# Questions at the Surface of an HTH HARE-Type Domain

What does a binder see when it settles on this target? The target is an HTH HARE-type domain-containing protein known from a marine sediment metagenome. The covered surface is mostly helical: a run of small and greasy side chains, edged by charged ones, with a strand region alongside. A three-way question runs through everything below: where does the surface want grease, where charge, and where simply something small?

The structures and the outcomes here are all computed predictions; no assay has been run, and whether any design really binds is unknown.

Target sequence: MPEEIKEQIYEFLKKNKNKDFSIIKLRNELEELGMKSCYQTILKWAAILSAEPNNNIETKDYGSIKIISYVGGD

Starting binder, a minibinder of 83 residues: HLSGAERRLAATAEKIRRAMAAGDSRSFLEYVSEFRDILLANEKSVDFAIREVKKVLEEAPDGFVDPLASLQAILLKVKKRQQ

Backbone model:
Amino acid sequence: MPEEIKEQIYEFLKKNKNKDFSIIKLRNELEELGMKSCYQTILKWAAILSAEPNNNIETKDYGSIKIISYVGGD
Amino acid sequence: HLSGAERRLAATAEKIRRAMAAGDSRSFLEYVSEFRDILLANEKSVDFAIREVKKVLEEAPDGFVDPLASLQAILLKVKKRQQ
């Protein structure tokens, strides 16, 4: 379910506050936890999450590389 | 009760959806550029624009995700400079 991968991305990033992940690195981390998904699916839901209010997800777009993180205090 | 800019943004988002459904990469990119240009000329509508791109992203096939993600990043930068 697309909503399940969205939630899994969010919870992973929130558990790893203030750590930057490329989309490829994020995909690899989720795969290590048993959550397989393709690059485009991860990118899609990362972009959607960063656009939602009050979730503290930020992206940085360097052209060929996109970086995502949960940004917040403890 | 959409503003004129919001109506143009919504209409362009529909063109993007139709181009994606047709597999028309050239028109898709033209409409993504049009959306960006409308927003940059009407930056007060950035929250509406962000919501429209989010909805388009939810429907996007794999081949269309990257330009939409890049567009979303631009919108979020516009929103940040308003704060």
């Amino acid at each position: 379910m697309p909503e399940e991968i969205k939630e899994q991305i969010y919870e992973f990033l929130k558990k790893n506050k203030n750590k930057d992940f490329s989309i490829i690195k994020l995909r690899n981390e989720l795969e290590e936890l048993g959550m397989k998904s393709c690059y485009q699916t991860i990118l899609k839901w990362a972009a959607i999450l960063s656009a939602e209010p009050n979730n503290n997800i930020e992206t940085k777009d360097y052209g060929s590389i996109k970086i995502i993180s949960y940004v917040g205090g403890d | 009760h959409l503003s004129g800019a919001e109506r143009r943004l919504a209409a362009t988002a529909e063109k993007i959806r139709r181009a994606m459904a047709a597999g028309d990469s050239r028109s898709f990119l033209e409409y993504v550029s049009e959306f960006r240009d409308i927003l940059l000329a009407n930056e007060k509508s950035v929250d509406f624009a962000i919501r429209e791109v989010k909805k388009v992203l939810e429907e996007a096939p794999d081949g269309f995700v990257d330009p939409l993600a890049s567009l979303q990043a631009i919108l979020l930068k516009v929103k940040k400079r308003q704060q």

On the target, the covered patch includes Tyr39, Gln40, Leu43, Lys44, Ala47, Ile48 and Ala51 in helices, Glu52 in a loop, and Glu58, Thr59, Asp61 and Lys66 in strands. The binder meets it with helix 3, helix 4 and the loop between them.

Each trial changes the current lead, which at first is the starting design. Changes are carried forward only when the variant is predicted to be better.

## Trial 1: E58Y and A73N

Binder Glu58, on helix 3, lies against target Ile48. Binder Ala73, on helix 4, touches target Asp61. Tyrosine brings an aromatic ring to the first position, and asparagine a polar group to the second. Is the E58Y, A73N variant predicted to be the better binder here?

Prediction: No, predicted comparable. The current lead stays as it was.

In the model, Tyr58 reaches target Lys6 with a hydrogen bond and also contacts Trp45 and Ile48. Asn73 hydrogen-bonds to Thr59 and still touches Asp61. Elsewhere, binder Lys54 loses its packing against Glu52. The contacts do not explain why the new ones bring no gain.

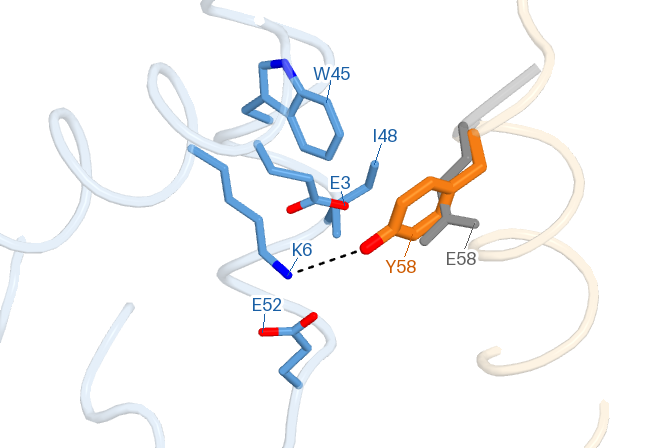
Close-up of E58Y, with the old side chain gray, the new one orange and target residues blue, including Lys6, Trp45 and Ile48. Here and below, any dashes link polar atoms that lie close in one sampled model; some don't hold up in repeat predictions, and the text doesn't count them.

## Trial 2: D66E and A73S

Binder Asp66, on helix 4, sits on target Leu43 and forms a salt bridge with target Lys66. Ala73 still touches Asp61. Here glutamate keeps the negative charge on a longer side chain, while serine adds a small hydroxyl. How would D66E and A73S together change the interaction with the target?

Prediction: They would strengthen it. Both changes are carried into the current lead.

Modelled Glu66 keeps both the Leu43 contact and the salt bridge. Ser73 keeps its touch on Asp61 and adds a hydrogen bond to it. That added polar contact may contribute, but the trial cannot divide the credit between the two changes.

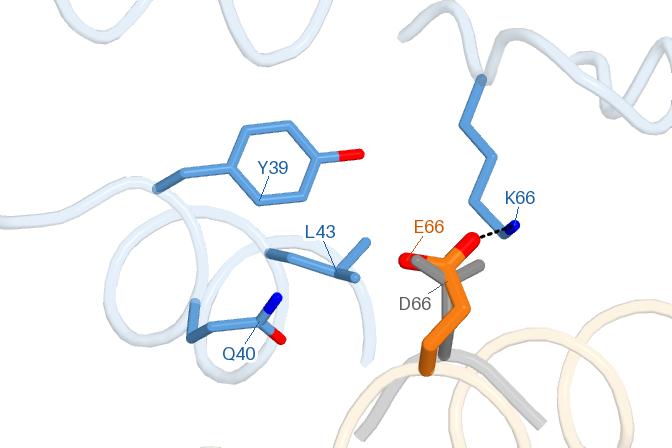
Close-up of D66E, with target residues Tyr39, Gln40, Leu43 and Lys66.

## Trial 3: E58Q and A69Y

Binder Glu58 rests on target Ile48, and binder Ala69, on helix 4, rests on target Leu43. Glutamine removes a charge; tyrosine puts a large ring where there was only a methyl group. Is binding to the target worse or better with E58Q and A69Y?

Prediction: Worse, and by a wide margin. Neither change is kept.

Tyr69 actually gains modelled contacts, with Leu43, Ala47, Thr59 and Lys66, plus a hydrogen bond to the backbone of Ile67. Gln58 loses Ile48, though its own backbone hydrogen-bonds to Lys44. Meanwhile, the binder's Glu66 loses its salt bridge and Ser73 its contacts with Asp61. Tyrosine's bulk may be what disturbs these neighbors.

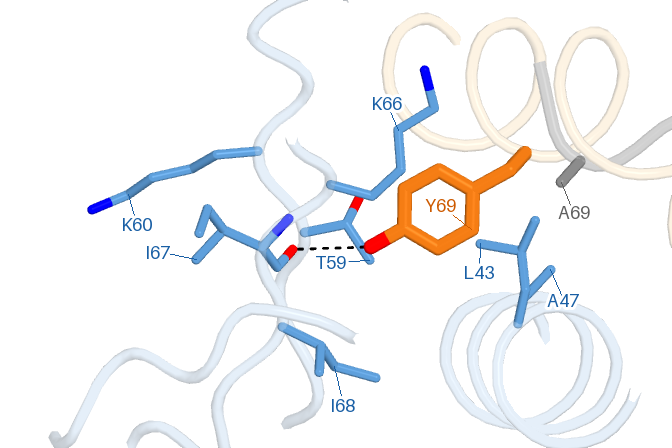
Close-up of A69Y, with target residues including Leu43, Ala47, Thr59, Lys66 and Ile67.

## Trial 4: E66D and Q72W

The first change returns position 66 to aspartate; the glutamate there now holds Leu43 and the salt bridge with target Lys66. Binder Gln72, on helix 4, touches target Ala51, and tryptophan would be far larger. In terms of binding, is the E66D, Q72W variant an improvement or a regression over the current lead?

Prediction: A regression, and a large one. The current lead is unchanged.

The modelled pose is too uncertain for contacts to be read from it. Since the starting design already carried aspartate at 66, the bulk of Trp72 is the likelier problem, though the pair leaves this unproven.

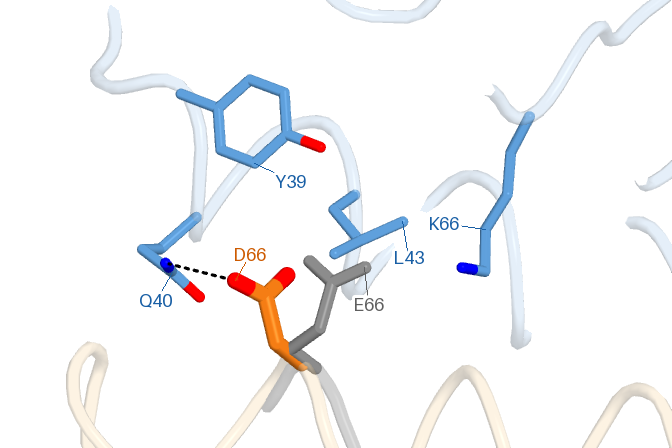
Close-up of E66D, with target residues Tyr39, Gln40, Leu43 and Lys66.

## Trial 5: K54L and D62F

Binder Lys54, on helix 3, contacts target Ile48 and Glu52, and pairs its charge with Glu52. Binder Asp62, at the beginning of helix 4, touches target Gln40. Both replacements are greasy. Is this a worse binder after K54L and D62F than the current lead is?

Prediction: Yes, it is expected to bind far worse. Neither change is kept.

Leu54 now touches Ile48 and Ala51, with the salt bridge gone. Phe62 touches Cys38 and Gln40. The binder's Ile50 loses Ala51, and the backbone hydrogen bond to Lys44 shifts from Ala60 to Glu58. A large aromatic at 62 may suit this polar spot poorly, but the two changes are not separated.

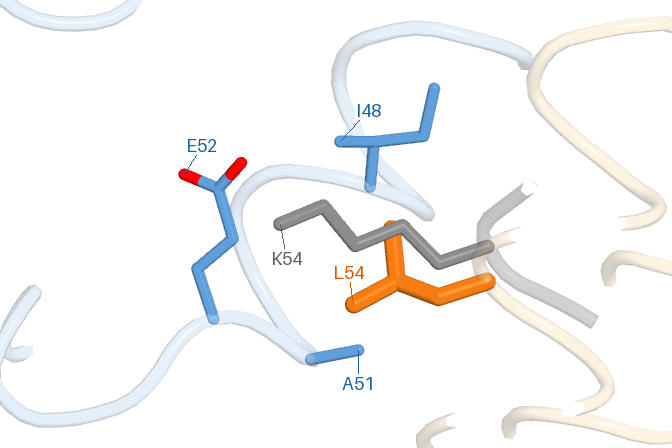
Close-up of K54L, with target residues Ile48, Ala51 and Glu52.

## Trial 6: T12I and S33R

Binder Thr12 is on helix 1 and binder Ser33 on helix 2. Neither has a steady contact with the target. Is the T12I, S33R variant predicted to be the better binder here?

Prediction: No, predicted comparable. The current lead stays in place.

Ile12 and Arg33 find no steady target contact either. The likely reason is distance: side chains that do not meet the target have little direct say in the interface.

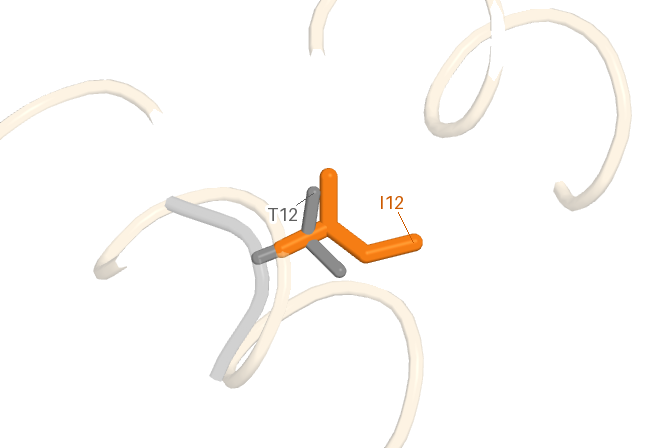
Close-up of T12I, where no target residue is close enough to be drawn.

## Trial 7: S73R and L76K

Binder Ser73 hydrogen-bonds to target Asp61 and rests against it. Binder Leu76, further along helix 4, sits on target Ser50. Both positions would now carry a long, positively charged side chain. How would S73R and L76K change the interaction with the target?

Prediction: They would weaken it greatly. Neither change is carried forward.

No reliable pose emerges from the model, so there are no new contacts to compare. Arginine might have been expected to like Asp61, yet that attraction does not rescue the pair. Replacing greasy Leu76 with a charge may be costly, though Arg73 could share the blame.

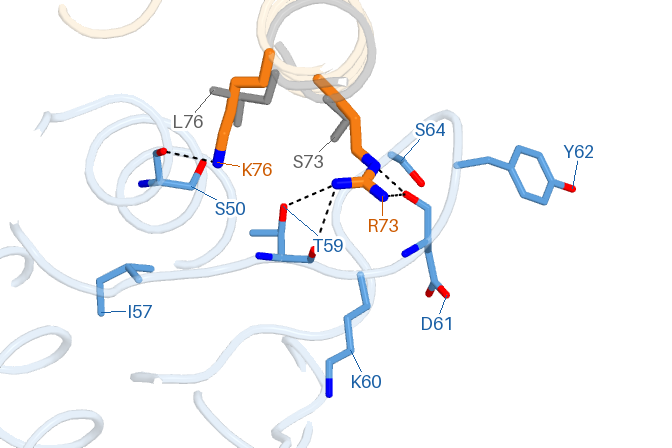
Close-up of S73R and L76K, with target residues including Ser50, Thr59 and Asp61.

## Trial 8: I50M and E66Q

Binder Ile50, on helix 3, touches target Ala51. Binder Glu66 holds Leu43 and the salt bridge with target Lys66. Methionine stays greasy; glutamine is close to glutamate in size but has no charge. Is binding to the target worse or better with I50M and E66Q?

Prediction: Worse, by a large amount. The current lead keeps Ile50 and Glu66.

Met50 still touches Ala51. Gln66 makes only faint contact with Tyr39, Leu43 and Ser64. The binder's Ser70 also loses its hydrogen bond to Lys66, and Ser73 its hold on Asp61. Losing the negative charge opposite Lys66 is a plausible cause.

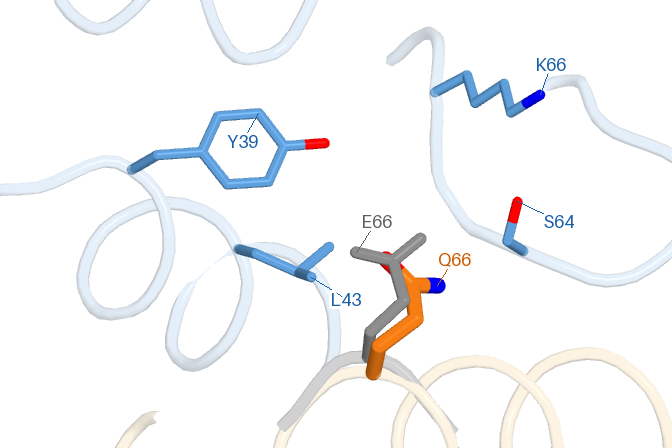
Close-up of E66Q, with target residues Tyr39, Leu43, Ser64 and Lys66.

## Trial 9: L57K and L76T

Binder Leu57, on helix 3, lies on target Ile48, and binder Leu76 on target Ser50. Both leucines give way to polar residues, one of them charged. In terms of binding, is the L57K, L76T variant an improvement or a regression over the current lead?

Prediction: A regression, again a large one. Both leucines stay.

The model settles on no clear pose, so the new contacts remain unknown. Two greasy side chains are lost at once, which probably weakens the apolar part of the interface; which loss matters more cannot be told.

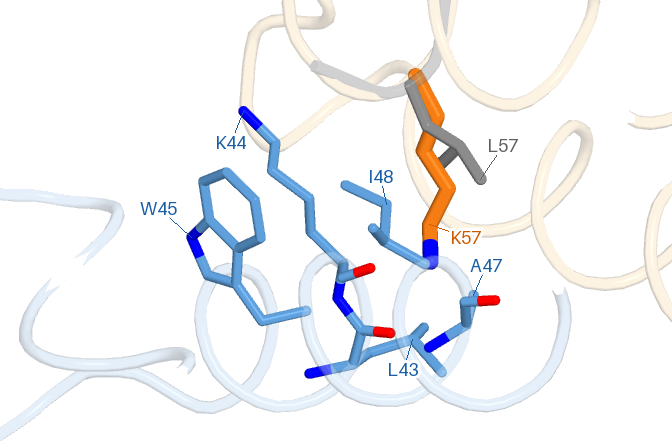
Close-up of L57K, with the variant laid onto the earlier design's pose and target residues including Lys44, Ala47 and Ile48.

## Trial 10: V65I and E66N

Binder Val65, on helix 4, packs against target Leu43 and Lys44. Its neighbor Glu66 makes the salt bridge with target Lys66. Isoleucine is slightly larger than valine; asparagine is shorter than glutamate and uncharged. Is this a worse binder after V65I and E66N than the current lead is?

Prediction: Yes, it is expected to bind worse. Neither change is kept.

Ile65 keeps its contacts and adds Gln40. Asn66 only grazes Gln40 and Leu43, and the salt bridge disappears. The missing charge is the likelier reason, since position 65 gives up nothing visible.

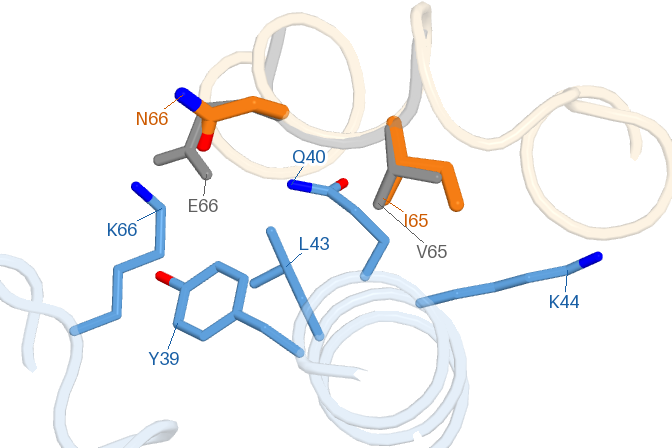
Close-up of V65I and E66N, with target residues Tyr39, Gln40, Leu43, Lys44 and Lys66.

## Trial 11: D62N and G63Q

Binder Asp62 touches target Gln40. Next to it, binder Gly63 has no steady target contact. Asparagine is almost the size of aspartate but neutral, and glutamine gives position 63 a polar side chain. Is the D62N, G63Q variant predicted to be the better binder here?

Prediction: Yes, predicted better. Both changes join the current lead.

Asn62 still touches Gln40, and Gln63 still has no steady contact. A neutral polar residue may suit Gln40 better than a charged one, but the contacts themselves do not explain the gain, nor which change earns it.

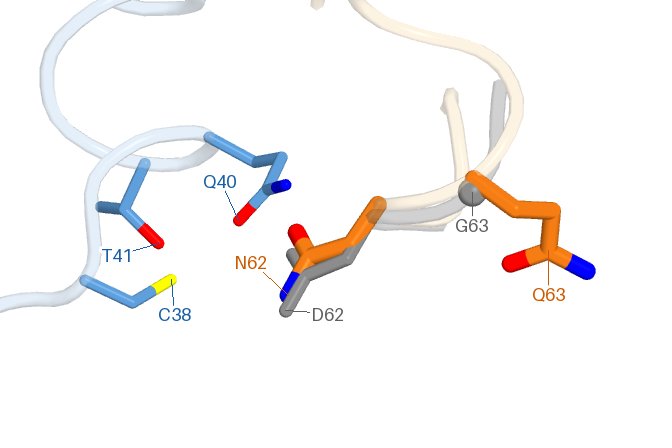
Close-up of D62N and G63Q, with target residues Cys38, Gln40 and Thr41.

## Trial 12: I50L and E66Q

Binder Ile50 touches target Ala51, and binder Glu66 again holds Leu43 and target Lys66. Leucine is a greasy residue of the same size as isoleucine but a different shape. How would I50L and E66Q change the interaction with the target?

Prediction: They would weaken it greatly. The current lead is unchanged.

Leu50 has no steady contact, and Gln66 keeps Leu43 but not the salt bridge. The binder's Gln72 turns from Ala51 to Ala47, and Leu76 loses Ser50. The lost charge at 66 is again a reasonable suspect, with the lost contact at 50 beside it.

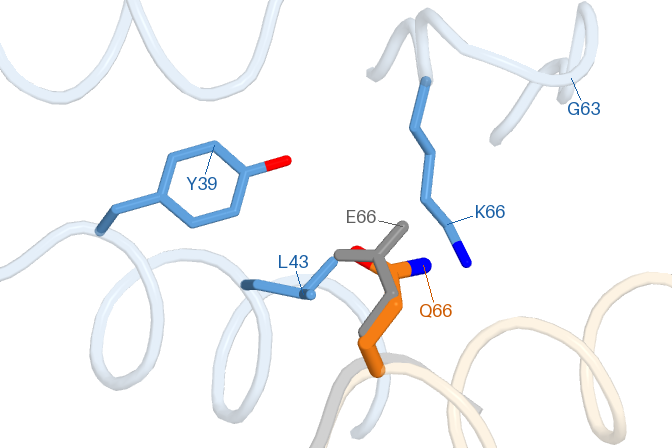
Close-up of E66Q, with target residues Tyr39, Leu43, Gly63 and Lys66.

## Trial 13: K54I and S73Y

Binder Lys54 contacts Ile48 and Glu52 and forms a salt bridge with Glu52. Binder Ser73 hydrogen-bonds to target Asp61. Both polar links are at stake. Is binding to the target worse or better with K54I and S73Y?

Prediction: Neither; it is expected to be unchanged. The current lead keeps Lys54 and Ser73.

Ile54 touches Ala51 instead, and Tyr73 rests on Thr59. The binder's Leu76 gains Ala51, and the backbone of Leu57 hydrogen-bonds to Lys44. New greasy contacts may offset the polar ones that are lost.

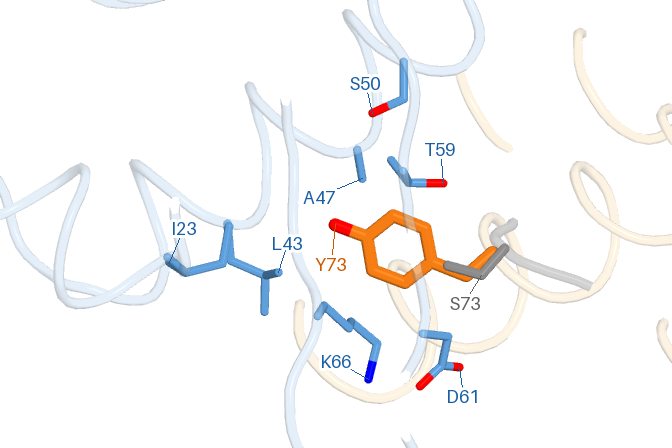
Close-up of S73Y, with target residues including Ala47, Ser50, Thr59 and Asp61.

## Trial 14: K55S and Q72M

Binder Lys55, on helix 3, has no steady target contact. Binder Gln72 touches target Ala51. Serine is smaller and neutral; methionine is of similar length to glutamine, but greasy. In terms of binding, is the K55S, Q72M variant an improvement or a regression over the current lead?

Prediction: An improvement. Both changes are carried forward.

Met72 stays on Ala51, Ser55 remains without a steady contact, and the binder's Leu57 now also touches Lys44. A greasy side chain plausibly suits Ala51 better than a polar one, though K55S may contribute too.

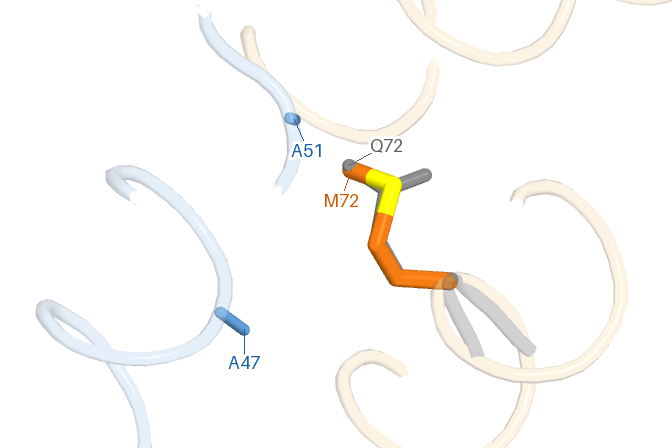
Close-up of Q72M, with target residues Ala47 and Ala51.

## Trial 15: S70Y and L76Q

Binder Ser70, on helix 4, hydrogen-bonds to target Lys66. Binder Leu76 sits on Ser50. One change brings a large ring, the other a polar chain. Is this a worse binder after S70Y and L76Q than the current lead is?

Prediction: Yes, it is expected to bind worse. Ser70 and Leu76 remain.

Tyr70 has no steady contact. Gln76 hydrogen-bonds to the backbone of Ser50, while the binder's Glu66 touches Tyr39 but loses its salt bridge. Losing two polar links to Lys66 may outweigh the one gained at Ser50.

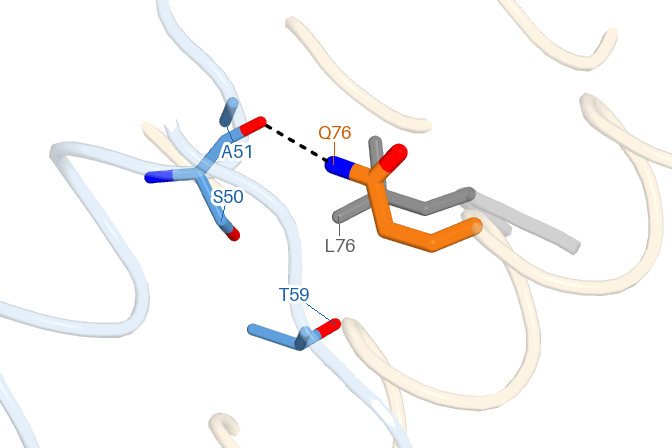
Close-up of L76Q, with target residues Ser50, Ala51 and Thr59.

## Trial 16: A60Y and A69Y

Binder Ala60, in the loop before helix 4, gives a backbone hydrogen bond to target Lys44. Binder Ala69 rests on Leu43. Two small residues become large aromatics. Is the A60Y, A69Y variant predicted to be the better binder here?

Prediction: No, predicted far worse. Neither change is kept.

Tyr60 hardly meets Lys44, and the backbone hydrogen bond is gone. Tyr69 gathers the same wide set of contacts as in Trial 3, including Ala47 and Lys66, while the binder's Leu57 loses Lys44. Too much bulk is the likely reason, and extra contacts do not make up for it.

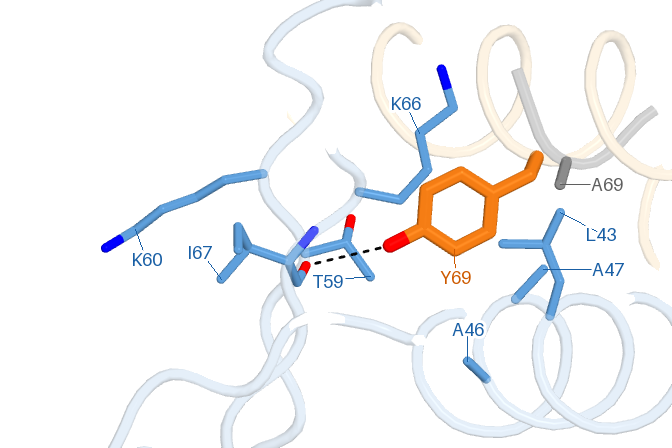
Close-up of A69Y, with target residues including Leu43, Ala47, Thr59, Lys66 and Ile67.

## Trial 17: K54Y and L57M

Binder Lys54 holds Ile48 and Glu52, with its salt bridge to the latter. Binder Leu57 lies on Lys44 and Ile48. Tyrosine can still form hydrogen bonds but lacks the charge; methionine remains greasy. How would K54Y and L57M change the interaction with the target?

Prediction: They would weaken it. The current lead stands.

Tyr54 keeps both neighbors and hydrogen-bonds to Glu52. Met57 adds Ala47 and a backbone hydrogen bond to Lys44. But the binder's Ile50 loses Ala51, and Glu58 loses Ile48. Those losses may matter, though the contacts do not settle the question.

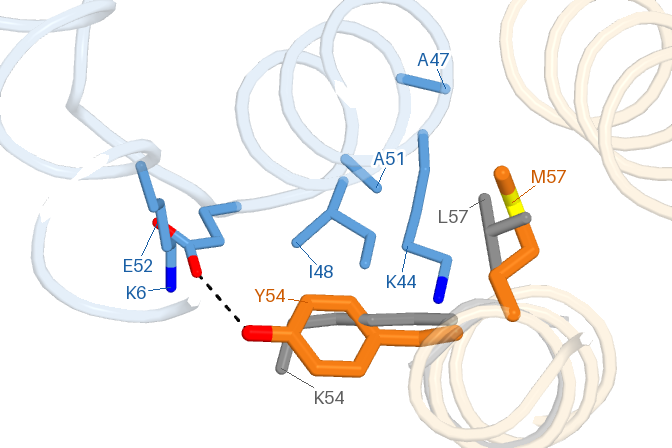
Close-up of K54Y and L57M, with target residues including Lys44, Ile48, Ala51 and Glu52.

## The final design

The overall best is the variant from Trial 14. It carries D62N, G63Q, D66E, A73S, K55S and Q72M, and is predicted to bind far better than the starting design.

Final binder sequence: HLSGAERRLAATAEKIRRAMAAGDSRSFLEYVSEFRDILLANEKSVDFAIREVKSVLEEAPNQFVEPLASLMSILLKVKKRQQ

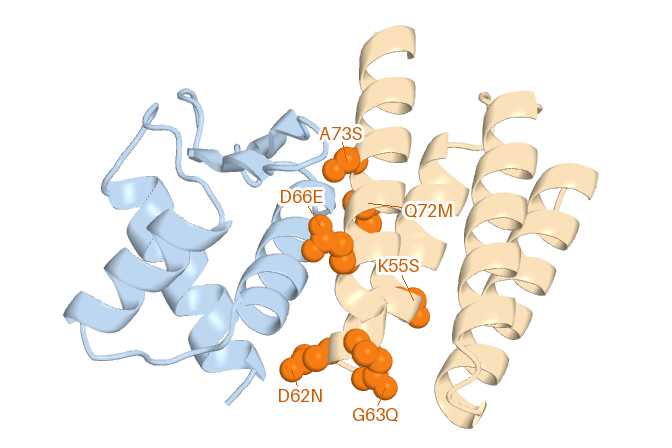
The whole final complex, with the target pale blue, the binder pale orange and the side chains that differ from the start shown as orange spheres.

## What does this target want from a binder?

The predictions favor grease on the helical side of the patch. Leu57 over Lys44 and Ile48, and Leu76 at Ser50, look worth keeping: every polar replacement of Leu76 came in a losing pair. Met72 suits Ala51, while tryptophan there belonged to a large loss. Ile50 also touches Ala51, but its replacements were tried only alongside E66Q, so its own importance stays open.

Opposite target Lys66, they favor a negative charge. Glu66 sits in the best design, aspartate served in the starting one, and each uncharged replacement came with a loss. Ser70 adds a hydrogen bond to the same lysine.

Small residues look right at 69 and 60. Tyrosine at 69 fell far behind with two different partners, despite its many contacts; at 60 it was tested only once, in one of those pairs.

Other positions seem more forgiving. Ser73 suits Asp61, yet asparagine and tyrosine appeared in comparable variants. Lys54 pairs with Glu52, but isoleucine appeared in a comparable variant too. At 62, asparagine came with a gain and phenylalanine with a large loss. The salt bridge from binder Lys80 to target Glu58 was never tested.

What is best avoided, then? On these predictions: bulk at 69, lost charge at 66, and polar groups in place of Leu76. And a longer list of contacts is no promise of a better binder.